# Designing a minibinder against a Fusobacteriales CRISPR-associated protein

The target is a CRISPR-associated protein from Fusobacteriales, possibly a single domain of it.

Target sequence: MKHKVIVFLSHDLDDIQKNELKVKYGVEEIIFLPEDLQKIWSNVFCDENYVKDLEKLKIFMNNNLKEKDCIIAQGNWGYVYTLVTEAKKNGFIPLYGFSYRDGEDKIVNGEKVRISKFKHVKFMEY

Starting binder sequence: NKAERRLRSLPGAGQAEALKLYSEGIAEVKALHRAVEEGAPEEELEKAFDKVDKAFDALMKAFPQFFTEDFFNQ

Every structure and outcome here is a computed prediction, and none comes from an experiment.

## Trial 1: N to S at position 1, L to Q at 45, E to P at 69

Q: The binder's loop residues N1 and E69 have no steady contact with the target, and L45 in helix 3 only grazes target N19. What happens when they become S, P and Q, respectively?

A: The combination is predicted to be harmful, and the starting design remains the parent sequence. The variant cannot be placed reliably on the target, which the sparse original contacts do not explain.

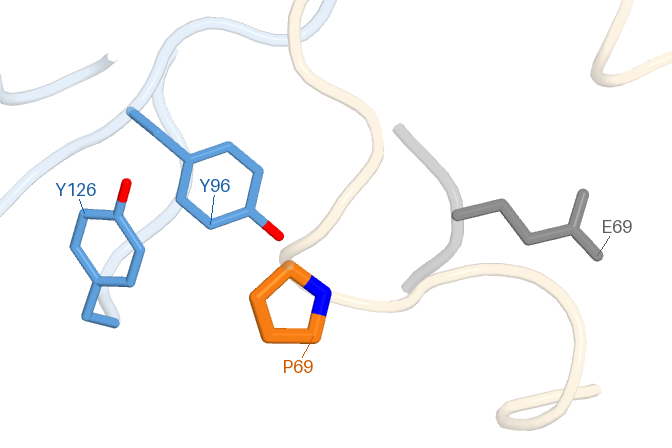
E to P at binder position 69, overlaid on the parent's pose near target Y96 and Y126, with the old side chain gray, the new one orange and target residues blue. These views use one predicted model apiece and draw its polar contacts as dashes; the text follows the consensus of the predictions, so the two can differ.

## Trial 2: E to Q at position 46, F to L at 49, F to M at 56

Q: In binder helix 3, E46 rests on target V23, F49 lies across N19, E20, V23 and K24, and F56 meets F98 and V121. How do Q46, L49 and M56 compare?

A: They are predicted to be very harmful and are dropped. No convincing binding mode emerges. Removing both aromatic rings probably costs broad packing surfaces, though the substitutions cannot be judged separately.

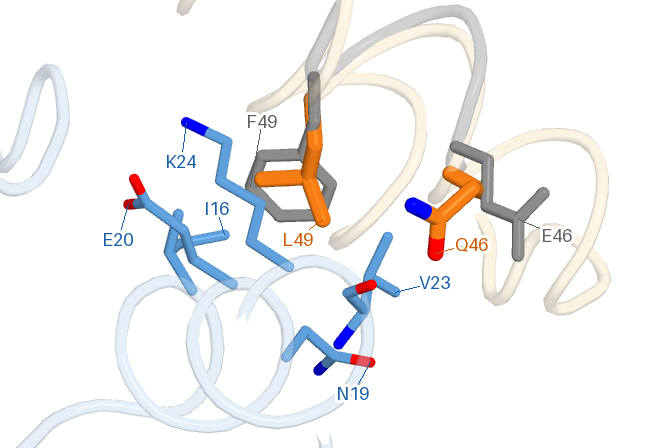
F to L at position 49 and E to Q at 46, overlaid on the parent's pose near target I16, N19, E20, V23 and K24.

## Trial 3: Y to E at position 22, H to L at 33, Q to L at 74

Q: Binder Y22 brushes target Y100, while H33, also in helix 2, touches I16 and hydrogen-bonds to the H120 backbone. The binder's terminal Q74 hydrogen-bonds to the target's own Q74. What do E22, L33 and L74 bring?

A: This set is predicted to be very harmful, so the parent sequence stays. The variant's position is uncertain. Leucine side chains cannot form hydrogen bonds, which may account for the loss.

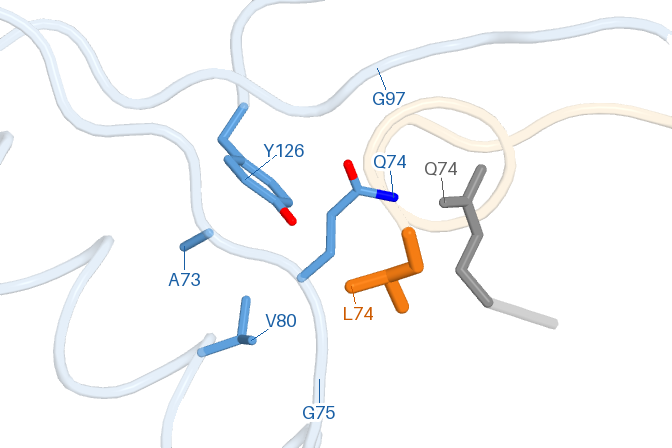
Q to L at binder position 74, overlaid on the parent's pose near target A73, Q74, G75 and Y126.

## Trial 4: V to I at position 36, T to D at 68, E to P at 69

Q: Binder V36 in helix 2 leans on target I16, while loop residues T68 and E69 make no lasting contact. What follows from I36, D68 and P69?

A: Together they are predicted to be helpful, and the variant becomes the parent sequence. The longer I36 reaches target N19 as well as I16, P69 settles against Y96 and Y126, and D68 stays free. Binder A3 also gains contact with target F98, and K30 with Y100.

Proline stiffens loops and stacks well on aromatic rings, so it may help seat the binder's tail. It was also present in trial 1, however, so it does not guarantee a gain.

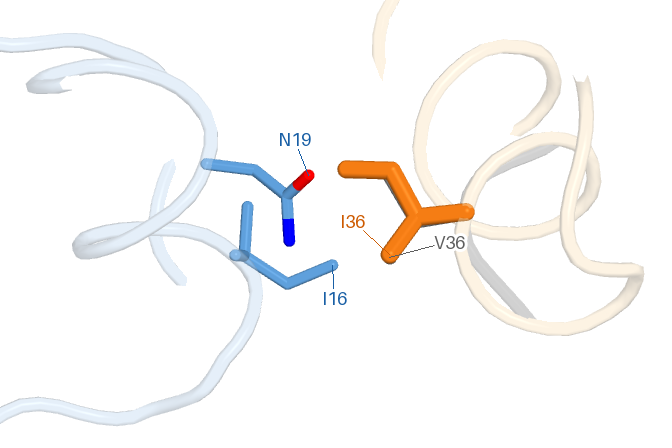
V to I at position 36, with target I16 and N19.

## Trial 5: A to V at position 3, A to L at 35, M to E at 60

Q: Binder A3 in helix 1 touches target F98, A35 in helix 2 has no steady partner, and M60 in helix 3 lies against target M124. How does the design fare with V3, L35 and E60?

A: The trio is predicted to be helpful and is carried forward. V3 and L35 make no steady contact in this model, and E60 only skims M124, although binder V52 gains packing on target K122. These contacts do little to explain the improvement.

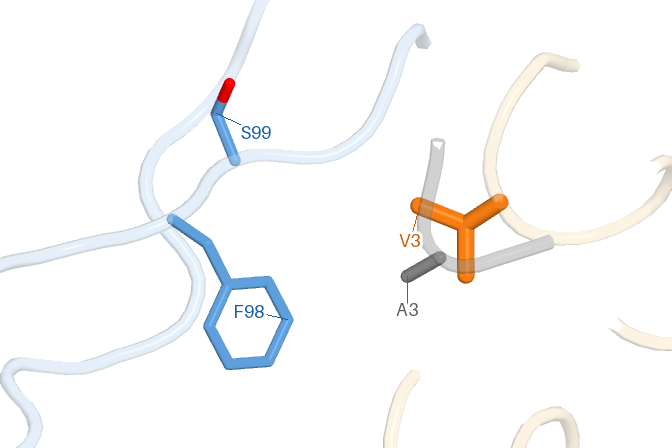
A to V at position 3, with target F98 and S99.

## Trial 6: S to L at position 9, E to L at 46, F to Y at 49

Q: Binder S9 in helix 1 has no steady contact, E46 touches target V23, and F49 spans N19, E20, V23 and K24. What is the effect of L9, L46 and Y49?

A: The predicted effect is harmful, and the parent sequence is kept. L9 finds no partner, and L46 stays on V23. Y49 packs on E20, V23 and K24 and hydrogen-bonds to N19 and the E20 backbone. Binder D53 is no longer close to the like charge of target E20, but V52 loses K122. The mostly attractive local changes leave the decline unexplained.

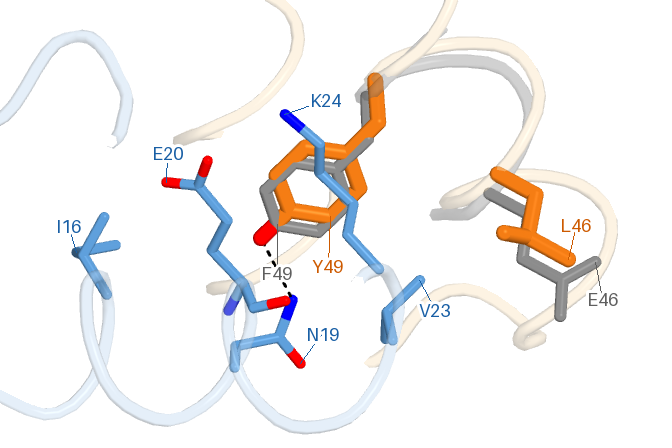
F to Y at position 49 and E to L at 46, with target I16, N19, E20, V23 and K24.

## Trial 7: V to Y at position 29, E to A at 46, F to Q at 67

Q: Binder V29 in helix 2 meets target V121, and E46 meets V23. Loop residue F67 packs against F98 and M124, with its backbone hydrogen-bonded to Y96. What about Y29, A46 and Q67?

A: This combination is predicted to be very harmful and is discarded. The model finds no dependable arrangement. Tyrosine may crowd the space that valine fills, while alanine and glutamine may give up useful nonpolar packing.

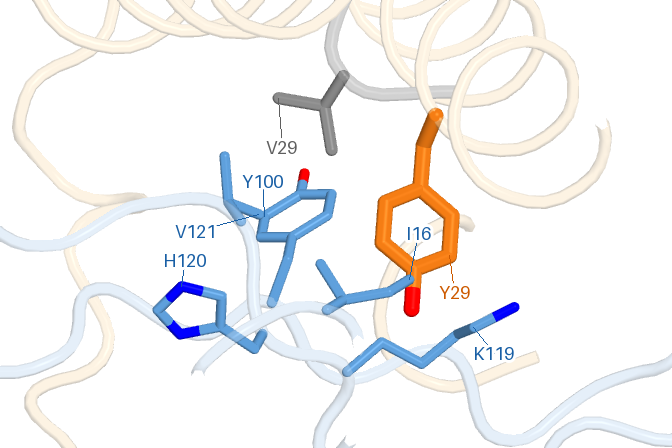
V to Y at position 29, with target I16, Y100, H120 and V121.

## Trial 8: L to Q at position 45, E to L at 46, F to Y at 49

Q: Along binder helix 3, L45 grazes target N19, E46 sits on V23, and F49 covers N19, E20, V23 and K24. How do Q45, L46 and Y49 perform?

A: They are predicted to be helpful, and all enter the parent sequence. Q45 hydrogen-bonds to N19, L46 offers V23 a nonpolar partner, and Y49 repeats its contacts from trial 6. Binder K30 gains a salt bridge with target D102, E42 reaches V23 and P69 reaches W77. The close like-charge pairing of binder D53 and target E20 disappears.

Trial 6 shares L46 and Y49, so the difference lies in adding Q45, keeping S9, or both. Glutamine plausibly suits the amide of N19, though it did not rescue trial 1.

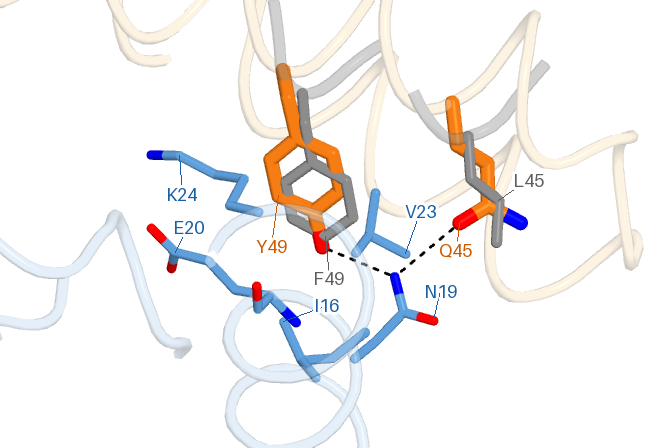
F to Y at position 49 and L to Q at 45, with target I16, N19, E20, V23 and K24.

## Trial 9: G to D at position 14

Q: Binder G14 in helix 2 has no steady contact with the target. Does aspartate here make a difference?

A: This lone substitution is predicted to be helpful and is retained. D14 makes no steady contact either, so the benefit is presumably indirect. Replacing a flexible glycine may steady the helix, and a negative charge is often favorable near a helix's start.

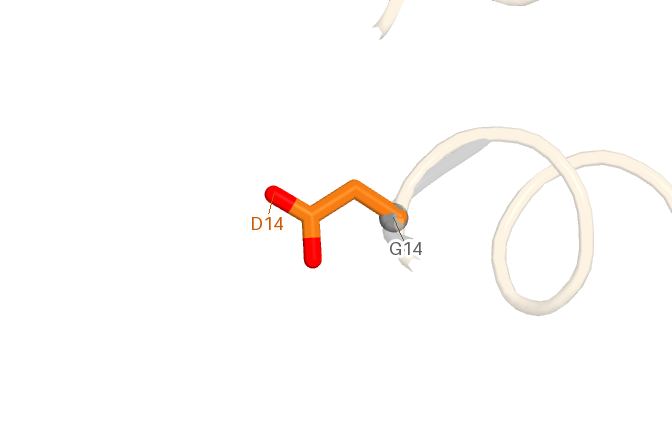
G to D at position 14, with no target residue near enough to be drawn.

## Trial 10: V to I at position 3, Q to E at 45, P to G at 69

Q: In the current parent sequence, V3 touches target F98, Q45 hydrogen-bonds to N19, and P69 nestles against W77, Y96 and Y126. What do I3, E45 and G69 do?

A: They are predicted to be very harmful and are not kept. I3 and E45 preserve their predecessors' contacts, but G69 loses the aromatic cluster. Packing also fades between binder I36 and target I16, E42 and V23, and D53 and K122. Glycine is the likeliest cause, since it removes both proline's ring and its rigidity.

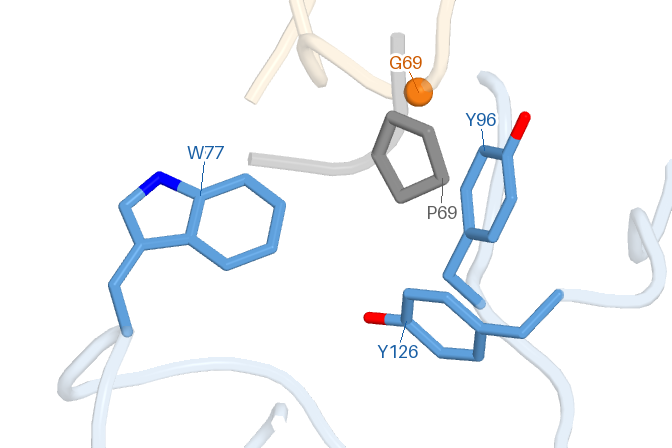
P to G at position 69, with target W77, Y96 and Y126.

## Trial 11: E to F at position 60, D to L at 68, P to A at 69

Q: Binder E60 skims target M124, D68 has no steady partner, and P69 contacts W77, Y96 and Y126. How do F60, L68 and A69 compare?

A: The result is predicted to be very harmful, leaving the parent sequence in place. F60 gains packing on F98 and M124, but neither L68 nor A69 holds a contact. Binder D70 loses target W77, while F72 loses Y96 and its backbone hydrogen bond to target Q74. As in trial 10, removing proline may loosen the tail, here outweighing the new packing.

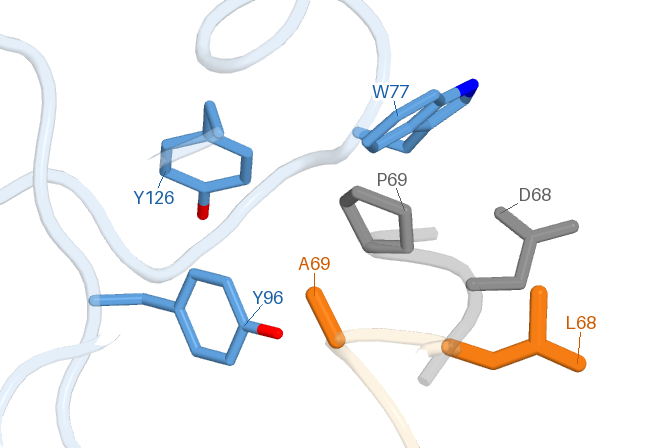
P to A at position 69 and D to L at 68, with target W77, Y96 and Y126.

## Trial 12: Y to Q at position 49, P to W at 69, F to W at 72

Q: Binder Y49 packs and hydrogen-bonds along the target helix from N19 to K24, and P69 meets W77, Y96 and Y126. Loop residue F72 lies on Y96 and F98, with a backbone hydrogen bond to target Q74. What happens with Q49, W69 and W72?

A: The set is predicted to be very harmful and is left behind. No trustworthy complex results. Glutamine lacks tyrosine's flat packing face, and the tryptophans may be too bulky for the tail's fit.

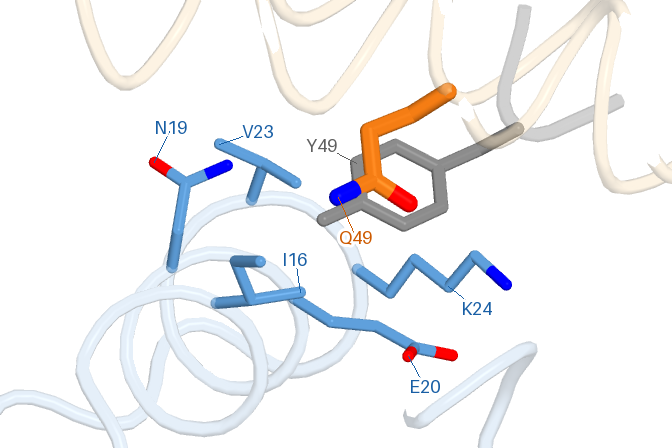
Y to Q at position 49, with target I16, N19, E20, V23 and K24.

## Trial 13: V to I at position 3, K to E at 30, F to M at 67

Q: Binder V3 touches target F98, and K30 in helix 2 lies on Y100 and forms a salt bridge with D102. F67 packs on M124 and bonds to Y96 through its backbone. What comes of I3, E30 and M67?

A: They are predicted to be harmful, so the parent sequence stands. I3 adds Y100 and M67 adds F98 to their existing contacts, but E30 loses both partners. Binder N1 and H33 lose their hydrogen bonds to the target backbone at S99 and H120, and binder Q74 slips off G75. The charge reversal is the natural suspect, because glutamate would repel D102.

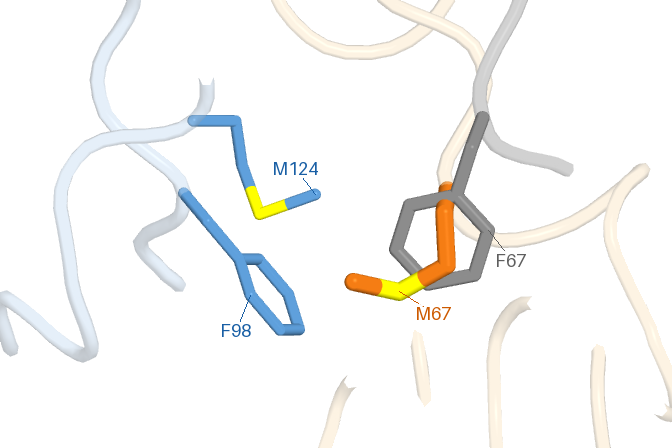
F to M at position 67, with target F98 and M124.

## Trial 14: H to K at position 33, V to F at 52, E to Q at 60

Q: Binder H33 touches target I16 and hydrogen-bonds to the H120 backbone. In helix 3, V52 meets K122 and E60 brushes M124. How do K33, F52 and Q60 fare?

A: These substitutions are predicted to be very harmful, and none is adopted. The binder's placement is unresolved. Lysine may not reproduce histidine's combination of packing and hydrogen-bond geometry, and phenylalanine may overfill valine's space.

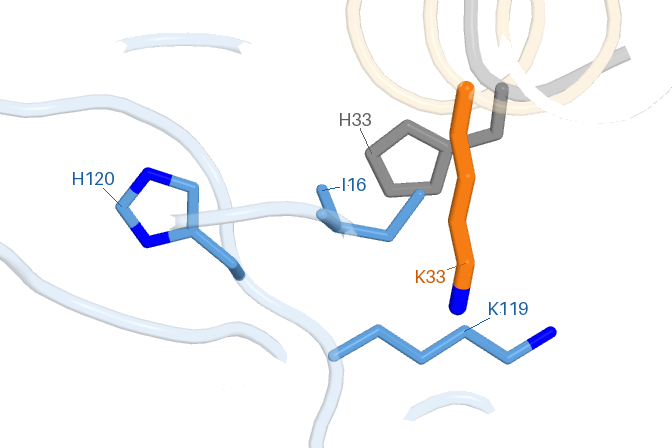
H to K at position 33, overlaid on the parent's pose near target I16, K119 and H120.

## Trial 15: N to A at position 73

Q: Binder N73, in the tail loop, packs against target W77 and V80 and hydrogen-bonds to Y126 and the G75 backbone. What does alanine do here?

A: By itself, this substitution is predicted to be very harmful, and N73 stays. A73 holds no steady contact. Binder N1 and F67 also lose hydrogen bonds to target S99 and Y96, and V52 loses K122. Asparagine's amide appears to anchor the tail in a way that a methyl group cannot.

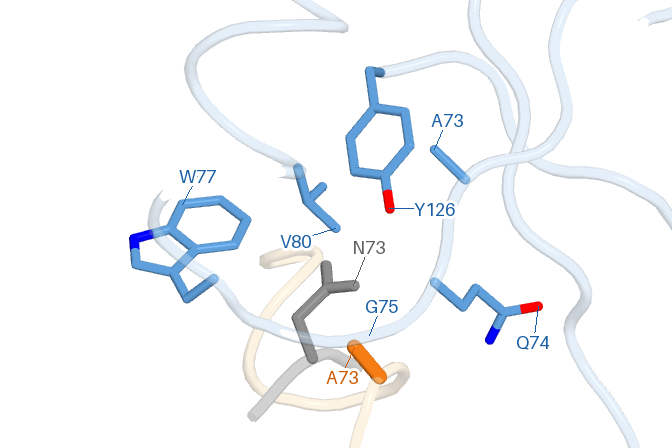
N to A at position 73, with target G75, W77, V80 and Y126.

## Trial 16: K to A at position 30, E to R at 42, D to E at 53

Q: Binder K30 contacts target Y100 and D102. In helix 3, E42 touches V23, while D53 forms salt bridges with K24 and K122. What is the effect of A30, R42 and E53?

A: The predicted effect is very harmful, and the parent sequence is unchanged. The variant has no reliable docked position. Alanine cannot pair with D102, and the longer glutamate may fit the target's lysines poorly, but no single cause is isolated.

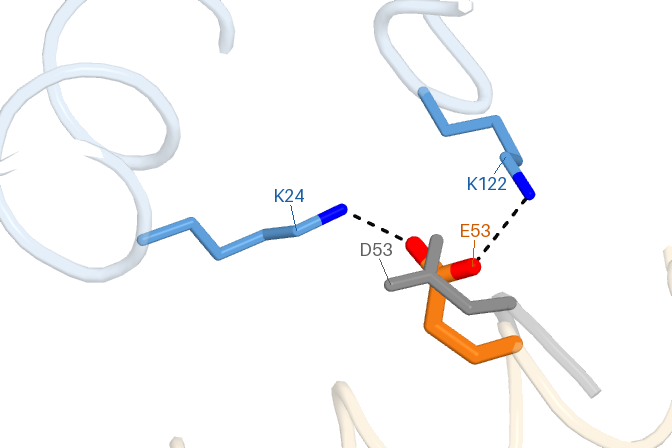
D to E at position 53, with target K24 and K122.

## The resulting design

The best design is the variant from trial 9, which carries the substitutions of trials 4, 5, 8 and 9. It is predicted to be far better than the starting design, with a confidently modelled interface.

Final binder sequence: NKVERRLRSLPGADQAEALKLYSEGIAEVKALHRLIEEGAPEEEQLKAYDKVDKAFDALEKAFPQFFDPDFFNQ

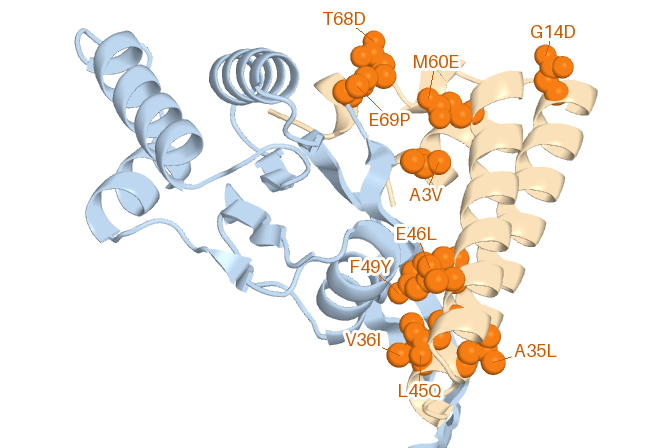
The whole final complex, with the target pale blue, the binder pale orange and side chains that differ from the start as orange spheres.

## What this target wants from a binder

Along the target helix from I16 to K24, the predictions favor nonpolar packing combined with polar groups aimed at N19. Binder I36 and L46 cover I16 and V23, Q45 supplies an amide, and Y49 offers both a ring and a hydroxyl.

Across the target's strands, they favor hydrophobic side chains: binder I26 on Y100, compact V29 and V52 on V121 and K122, and aromatic F56 on F98 and V121. Binder H33 adds a hydrogen bond to the H120 backbone. Charges are best matched, with binder K30 facing target D102 and binder D53 facing K24 and K122.

Around target W77, Y96 and Y126, they favor a well-seated tail with P69, F72 and N73. Asparagine at 73 has the most direct support, since it was tested alone, as was the favorable D14 outside the interface.

The predictions argue against trimming N73. Less certainly, since these substitutions came in groups, they also disfavor replacing P69, H33 or K30, removing the ring at 49, and putting bulky aromatics at 29 or 52. Extra contact at one position is a poor trade when anchors elsewhere are lost.